# Interface chemistry of an antibody Fv against NMB0681

The target was the putative sulfur carrier protein NMB0681 from Neisseria meningitidis serogroup B.

Target sequence: MNSETLDVTGLKCPLPILRAKKALAQMQQGDVLTVLATDGGAPGDFEAFCRQTGHVLLDASEQDGVFTLVVQHK

Starting Fv, numbered sequentially along each chain: VH: QVQLQESGPGLVKPSQTLSLTCSFSGFSLDAFESTVGWIRQPSGKGLEWLAHIFGSGSLHYNPSLKSRLTISKDTSKNQVSLKITSVTAADTAVYFCAHADWLSLEKNYWGQGTLVTVSS VL: DIQMTQSTSSLSASVGDRVTITCRASQSIDDDLNWYQQKPGKAVKLLIYYASSLASGVPSRFSGSGSGTDYTLTISSLQQEDFATYFCQQTYNFPWTFGQGTKLEIK

This is the structural model for those sequences.
């Protein structure tokens, strides 16, 4: 299983999700995308995105205004 | 079927506030993926994005118009409103509202537009 | 801001012609590009999304191509109903911006 990191800090809704969607489209089942975001809505947006698409939100954490969102490809 | 219809004053005097309403059907603006935005087109010129409001309540405005814009939604009436303060002749344009779905990018629908003229 | 340039403002063609319309972004936009058709008094219609994907109900004579900063809309065999103005739009970064438009006229 591959692991990739996507830096979308500074981008606002819906751009973090749109960039993550593109990255996931190039990945395979079980691969993990780690997303770095600063938009305050990102944790809720990624939770909803994963629910709608079937991807799995493995973790959502925050340190110093940066959210780390760990998404596993369905 | 998705439909959007713009309504506005037609004629507005300089320095007044321009108010526009987008009435829509066939989608819910409370849906996570839904947006409604405003775009304008001066006569014979290109399109300019003004603002979007999202199902989450998030708002984005074109920085070139900065604090002159206010977008809001009324979910009970399926309406989105745009206000533009301190209008000048430069705000004369056809104003469109549009729905987009940022998970299903093919879902992108516009109203027919409404002309607003700013003139003394 | 990302500037979108359609260097041709007006293009004349005949029914049956193959037509291409170009759009250039001031920076790479990673295929976040839409093409629209505009006719007077009508709602603007999405033709192409994500640079090359055909929107539902749009005839297969329309296609989009390109990458990075350079994108094209192609009409493989022009029909009478295709005379309109065509706009590109980037959705890569805010503010979302449009090309100036290319008016396709009957020769």
């Amino acid at each position: 299983m591959n692991s990739e990191t996507l830096d979308v800090t500074g981008l606002k809704c819906p751009l973090p999700i749109l960039r993550a969607k593109k990255a996931l489209a190039q990945m395979q089942q079980g691969d993990v995308l780690t997303v770095l975001a600063t938009d305050g809505g990102a944790p809720g947006d990624f939770e909803a995105f994963c629910r709608q698409t079937g991807h799995v939100l493995l973790d959502a954490s925050e340190q110093d205004g940066v959210f780390t969102l760990v998404v596993q490809h369905k | 079927q998705v439909q959007l219809q713009e309504s506005g004053p037609g004629l507005v005097k300089p320095s007044q506030t321009l108010s526009l309403t987008c009435s829509f059907s066939g989608f819910s603006l409370d849906a996570f993926e839904s947006t409604v935005g405003w775009i304008r087109q001066p006569s014979g010129k290109g399109l300019e994005w003004l603002a979007h409001i999202f199902g989450s309540g998030s708002l984005h405005y074109n920085p070139s118009l900065k604090s002159r814009l206010t977008i809001s939604k009324d979910t009970s009436k399926n309406q989105v409103s745009l206000k533009i303060t301190s209008v000048t002749a430069a705000d004369t344009a056809v104003y469109f509202c549009a729905h987009a779905d940022w998970l299903s990018l093919e879902k992108n629908y516009w109203g027919q537009g409404t002309l607003v003229t700013v003139s003394s | 801001d990302i500037q979108m340039t359609q260097s041709t403002s007006s293009l004349s063609a005949s029914v049956g012609d193959r037509v291409t319309i170009t759009c250039r972004a001031s920076q790479s936009i990673d295929d976040d590009l839409n093409w629209y058709q505009q006719k007077p008094g009508k709602a603007v219609k999405l033709l192409i999304y994500y640079a090359s994907s055909l929107a539902s109900g749009v005839p297969s004579r329309f296609s989009g191509s390109g990458s990075g900063t350079d994108y094209t809309l192609t009409i493989s065999s022009l029909q009478q109903e295709d005379f309109a103005t065509y706009f590109c739009q980037q959705t890569y970064n805010f503010p979302w911006t449009f090309g100036q438009g290319t008016k396709l006229e009957i020769k």

However plausible, the structures and binding effects described here were computed, not measured.

## The light-chain loops and the target's basic helix

In the first round, light-chain D32Y in CDR-L1 appeared to leave the modelled Fv no better or worse at binding. The aspartate had formed a salt bridge with target K22, whereas tyrosine lay against target R19 and K22 and hydrogen-bonded to the backbone of target L18. These contacts may have offset the losses, which included the salt bridge from light-chain D30. The starting design remained the reference, the best design so far and the basis for the next mutation.

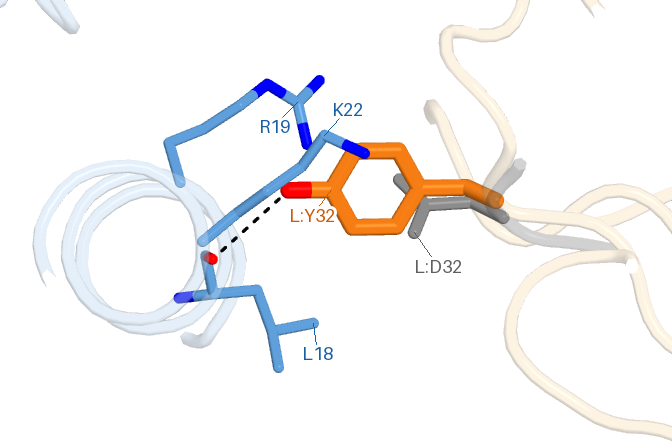
Light-chain D32Y beside target L18, R19 and K22, with the old side chain in gray, the new one in orange and target residues in blue. Throughout, dashed lines are the polar contacts of just the one model drawn; the text goes by what most predictions agree on, which may be fewer bonds.

With light-chain Y92E in CDR-L3, predicted engagement with the target faded. Glutamate kept the backbone hydrogen bond to target R19 and replaced the ring's packing with salt bridges to target R19 and K22. Meanwhile, light-chain Y50 lost contact with target K22, and heavy-chain L103 with target Q52. Complementary charge apparently did not make up for these rearrangements, and the mutation was dropped.

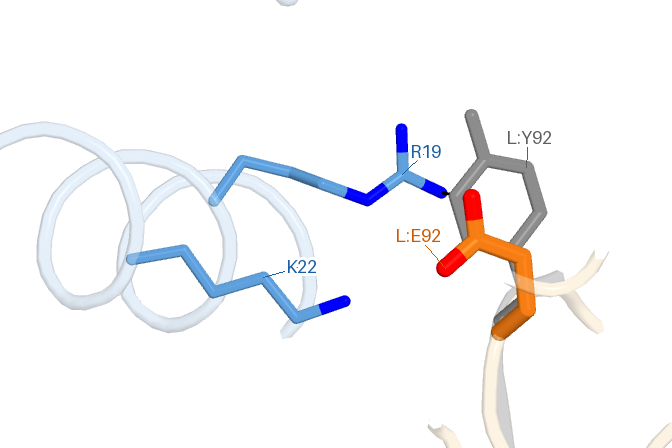
Light-chain Y92E with target R19 and K22.

## The heavy-chain loops around target P14 and F49

Heavy-chain W102E in CDR-H3 was predicted to make the Fv bind worse and was also discarded. Tryptophan had covered target P14, I17 and L18, but glutamate reached only P14. A smaller, charged side chain was probably a poor match for this nonpolar patch, which offered a carboxylate little in return for shedding water.

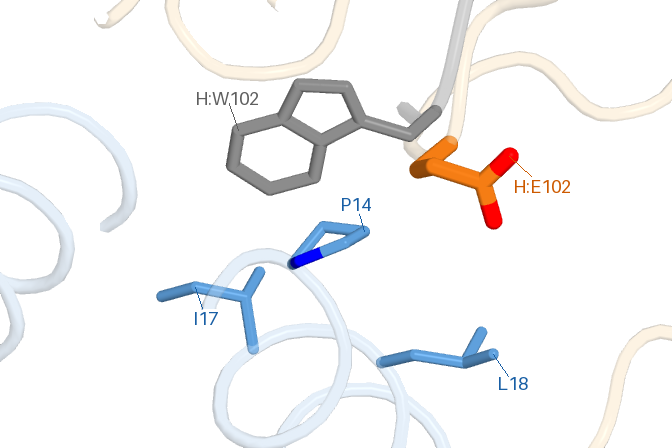
Heavy-chain W102E with target P14, I17 and L18.

In the model, heavy-chain H60N in CDR-H2 left the Fv better at binding, and this variant became the reference. Histidine had rested against target K12 and hydrogen-bonded to the backbone of target C13. Asparagine preserved that bond and added one to K12, although the latter came and went in later models. Its compact amide may simply have fitted this target loop more comfortably.

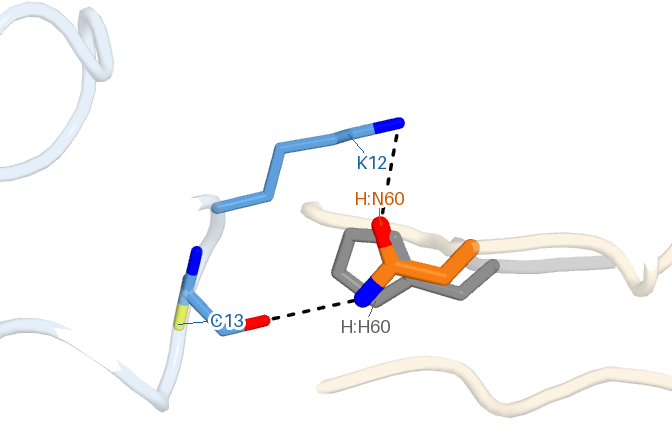
Heavy-chain H60N with target K12 and C13.

The heavy-chain W102F variant's computed engagement intensified, and the mutation joined H60N in the reference. Phenylalanine covered target P14, I17 and L18 just as tryptophan had, while heavy-chain S58 came against target C13 and heavy-chain L103 left target Q52. Together with the glutamate result, this suggested that the patch suited a hydrophobic ring and accommodated the smaller one more easily.

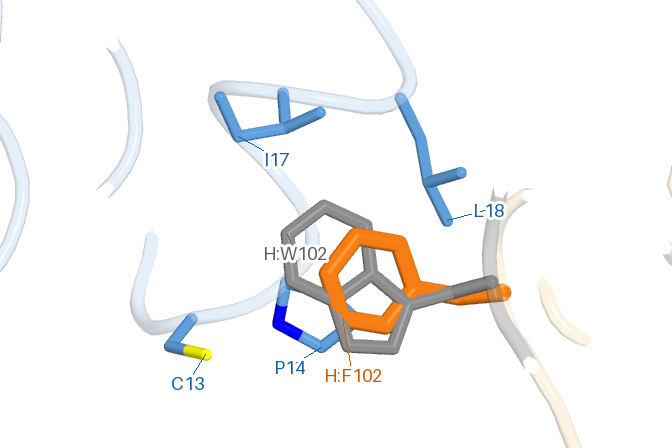
Heavy-chain W102F with target C13, P14, I17 and L18.

Heavy-chain F32Y in CDR-H1 made the Fv bind worse in the prediction and was not retained. Phenylalanine had nestled against D45, A48 and F49 on a target helix, whereas tyrosine met only target G44. Heavy-chain F102 also shifted, losing target L18 and gaining C13. The added hydroxyl, which needs both room and a polar partner, may have displaced the ring from its seat.

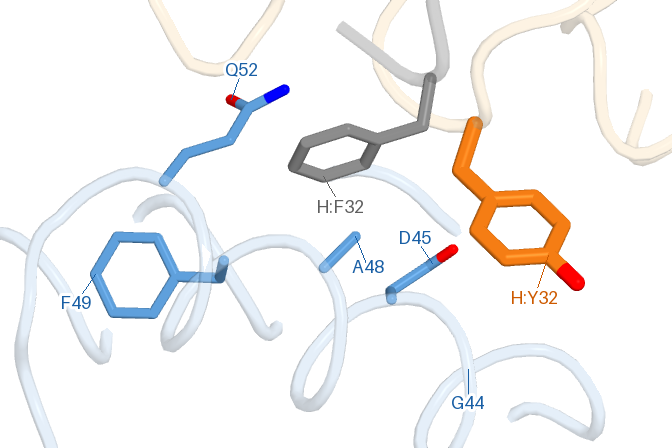
Heavy-chain F32Y with target G44, D45, A48, F49 and Q52.

In the next round, heavy-chain N60Y appeared to leave the modelled Fv poorer at binding. The hydrogen bond to the backbone of target C13 disappeared, and tyrosine found no lasting contact of its own. New packing elsewhere, including light-chain W96 on target P14, did not compensate. Since histidine and asparagine had both made the bond, its loss was a plausible cause, and asparagine stayed.

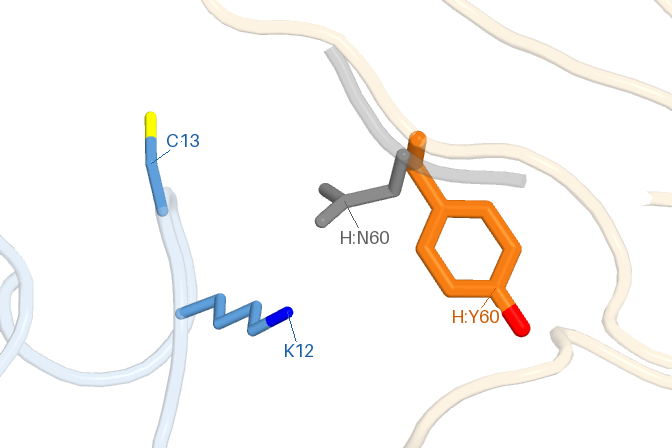
Heavy-chain N60Y with target K12 and C13.

## The light-chain contacts from target C13 to K22

Predicted engagement remained steady with light-chain Y92D, leaving the reference unchanged. Aspartate retained the backbone hydrogen bond to target R19 but gave up the ring's packing there, without forming a salt bridge. The ring therefore seemed dispensable, and neither its removal nor negative charge alone could explain the earlier glutamate result. Side-chain length may have mattered, although the two mutations were made in different references.

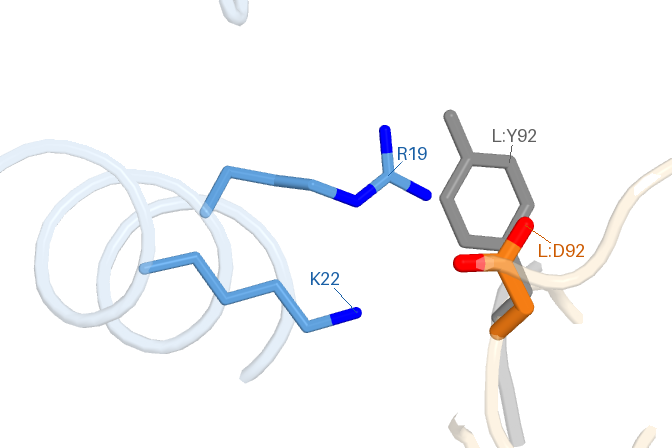
Light-chain Y92D with target R19 and K22.

Light-chain F94Y in CDR-L3 was expected to make the Fv bind no differently and was not adopted. Both rings lay against target C13, P14 and L15, and tyrosine added a hydrogen bond to the C13 backbone. Heavy-chain N60 regained its bond to target K12, while light-chain Y50 lost target K22. The new bonds may have been worth little more than the bonds to water they replaced.

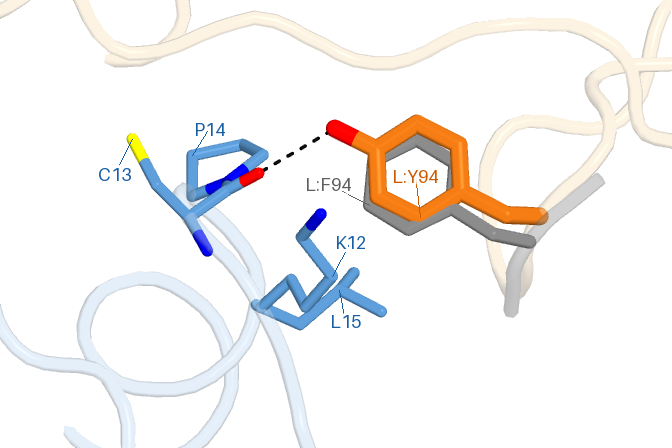
Light-chain F94Y with target K12, C13, P14 and L15.

As modelled, light-chain D32E left binding neither better nor worse, so aspartate was retained. The longer glutamate preserved the salt bridge with target K22 and also packed against that residue. Lysine is long and flexible, which probably allowed it to pair with either acid.

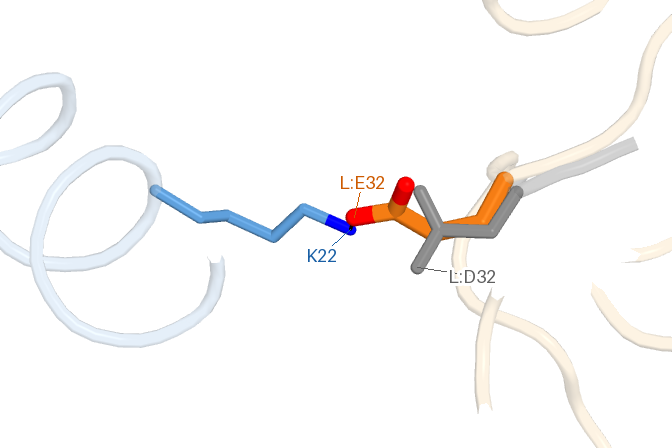
Light-chain D32E with target K22.

## The hydrophobic contacts and their polar margins

The heavy-chain F54L variant, altered in CDR-H2, engaged the target slightly more strongly in the prediction and became the reference. Leucine touched target C13 and P14, as phenylalanine had. Elsewhere, heavy-chain F32 gained target I17 and light-chain F94 lost target C13. An aromatic ring seemed unnecessary here, and the small gain may have reflected a subtle resettling of the interface.

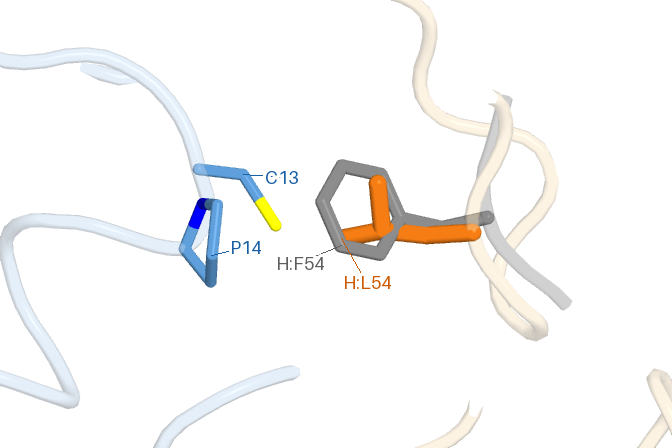
Heavy-chain F54L with target C13 and P14.

Heavy-chain F32N was computed to make the Fv bind worse and was set aside. Phenylalanine had packed against target I17, D45, A48 and F49, whereas asparagine only grazed target G44, D45 and A48. Despite new hydrogen bonds elsewhere, heavy-chain L54 lost target P14 and heavy-chain F102 lost target L18. With both a small amide and a hydroxylated ring disfavored, this site appeared to prefer a large, wholly nonpolar side chain.

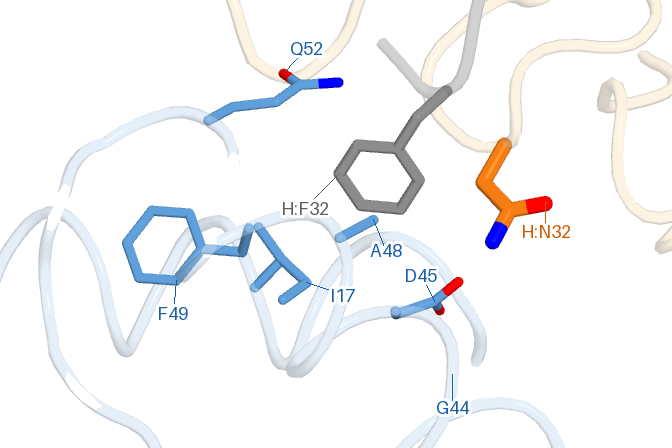
Heavy-chain F32N with target I17, G44, D45, A48, F49 and Q52.

In the model, heavy-chain S104Q in CDR-H3 left the Fv about as good at binding as before. Neither serine nor glutamine made a persistent contact with the target, which probably explained the indifference. Shifts elsewhere, such as heavy-chain K66 approaching the like-charged target K12, had no evident net effect. Serine was kept.

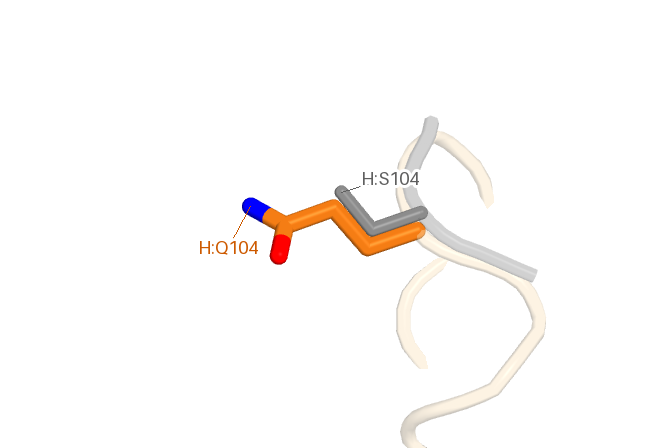
Heavy-chain S104Q, with no target residue near enough to be drawn.

Computed engagement held steady with heavy-chain L54T, and leucine remained in the reference. Threonine merely brushed target C13, giving up leucine's packing on target C13 and P14, while light-chain N93 formed a hydrogen bond to target R19. That bond may have compensated, but the small differences among phenylalanine, leucine and threonine also suggested a tolerant position.

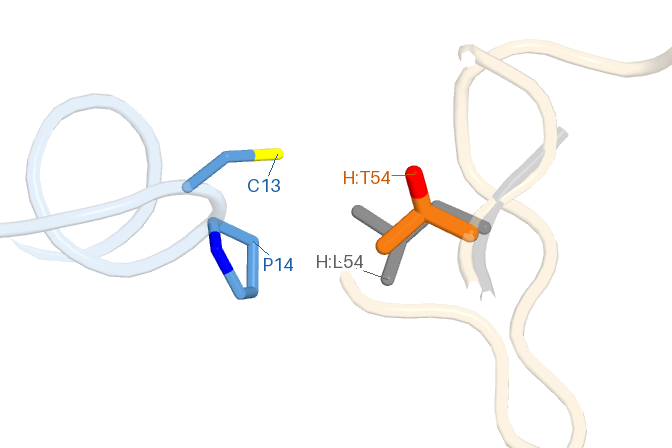
Heavy-chain L54T with target C13 and P14.

Light-chain F94Y, now in the reference carrying heavy-chain L54, was again predicted to make no difference to binding. Tyrosine hydrogen-bonded to the backbone of target C13 and kept phenylalanine's contact with target L15, but not with P14. Among other shifts, light-chain W96 gained target L15 and heavy-chain F102 lost target I17. The gains and losses seemed to balance, and the mutation was not carried forward.

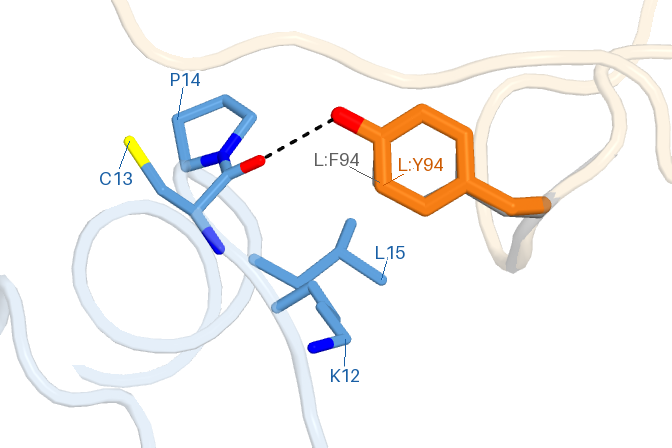
Light-chain F94Y with target K12, C13, P14 and L15.

Heavy-chain E33D in CDR-H1 appeared to leave modelled binding much as it was, so glutamate stayed. Both acids hydrogen-bonded to target Q52, suggesting that either length could serve. Heavy-chain F32 lost target I17, heavy-chain L54 lost target C13 and light-chain W96 gained target L15, with no apparent net cost.

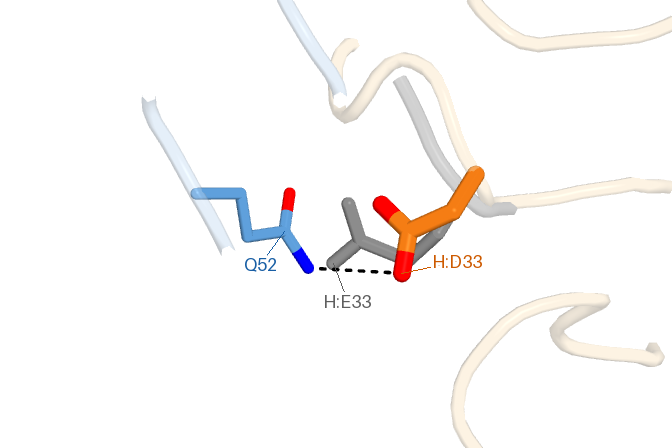
Heavy-chain E33D with target Q52.

## The interface as a whole

The best design of the series carried heavy-chain F54L + H60N + W102F and an unchanged light chain. It was predicted to bind far better than the starting Fv, and its interface was modelled with confidence.

Final Fv: VH: QVQLQESGPGLVKPSQTLSLTCSFSGFSLDAFESTVGWIRQPSGKGLEWLAHILGSGSLNYNPSLKSRLTISKDTSKNQVSLKITSVTAADTAVYFCAHADFLSLEKNYWGQGTLVTVSS VL: DIQMTQSTSSLSASVGDRVTITCRASQSIDDDLNWYQQKPGKAVKLLIYYASSLASGVPSRFSGSGSGTDYTLTISSLQQEDFATYFCQQTYNFPWTFGQGTKLEIK

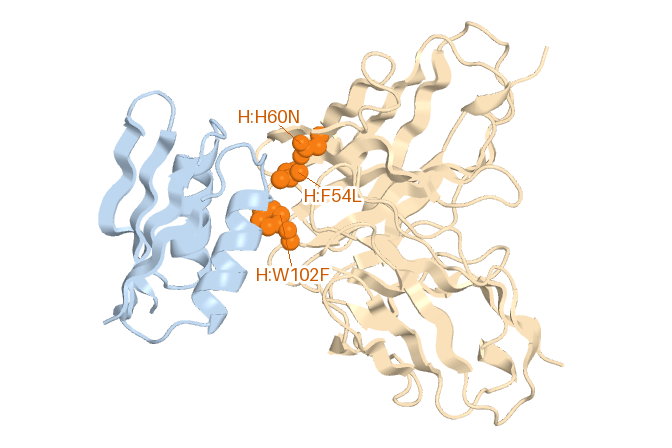
The whole final complex, with the target in pale blue, the Fv in pale orange and side chains that differ from the start as orange spheres.

The predictions favored phenylalanine at two hydrophobic anchors: heavy-chain position 32, against target I17, D45, A48 and F49, and heavy-chain position 102, over target P14, I17 and L18. At heavy-chain position 60, they favored a compact amide able to bond to the backbone of target C13. Leucine held a slight edge over phenylalanine at heavy-chain position 54, where threonine served about as well as leucine. Heavy-chain L103 also met target K21 and F49, though it was never varied.

On the basic helix, the favored design placed light-chain D30, D32 and Y50 around target K22 and bonded the backbone of light-chain Y92 to target R19, while light-chain F94 covered target P14 and L15 nearby. This side was more permissive, accepting glutamate or tyrosine at light-chain position 32, aspartate at 92 and tyrosine at 94, all without gain.

The models argued against tyrosine or asparagine at heavy-chain position 32, glutamate at heavy-chain 102, tyrosine at heavy-chain 60 and glutamate at light-chain 92. Overall, they favored well-seated nonpolar side chains beside a well-placed hydrogen bond to the target backbone, and extra salt bridges or hydrogen bonds did not reliably improve predicted binding.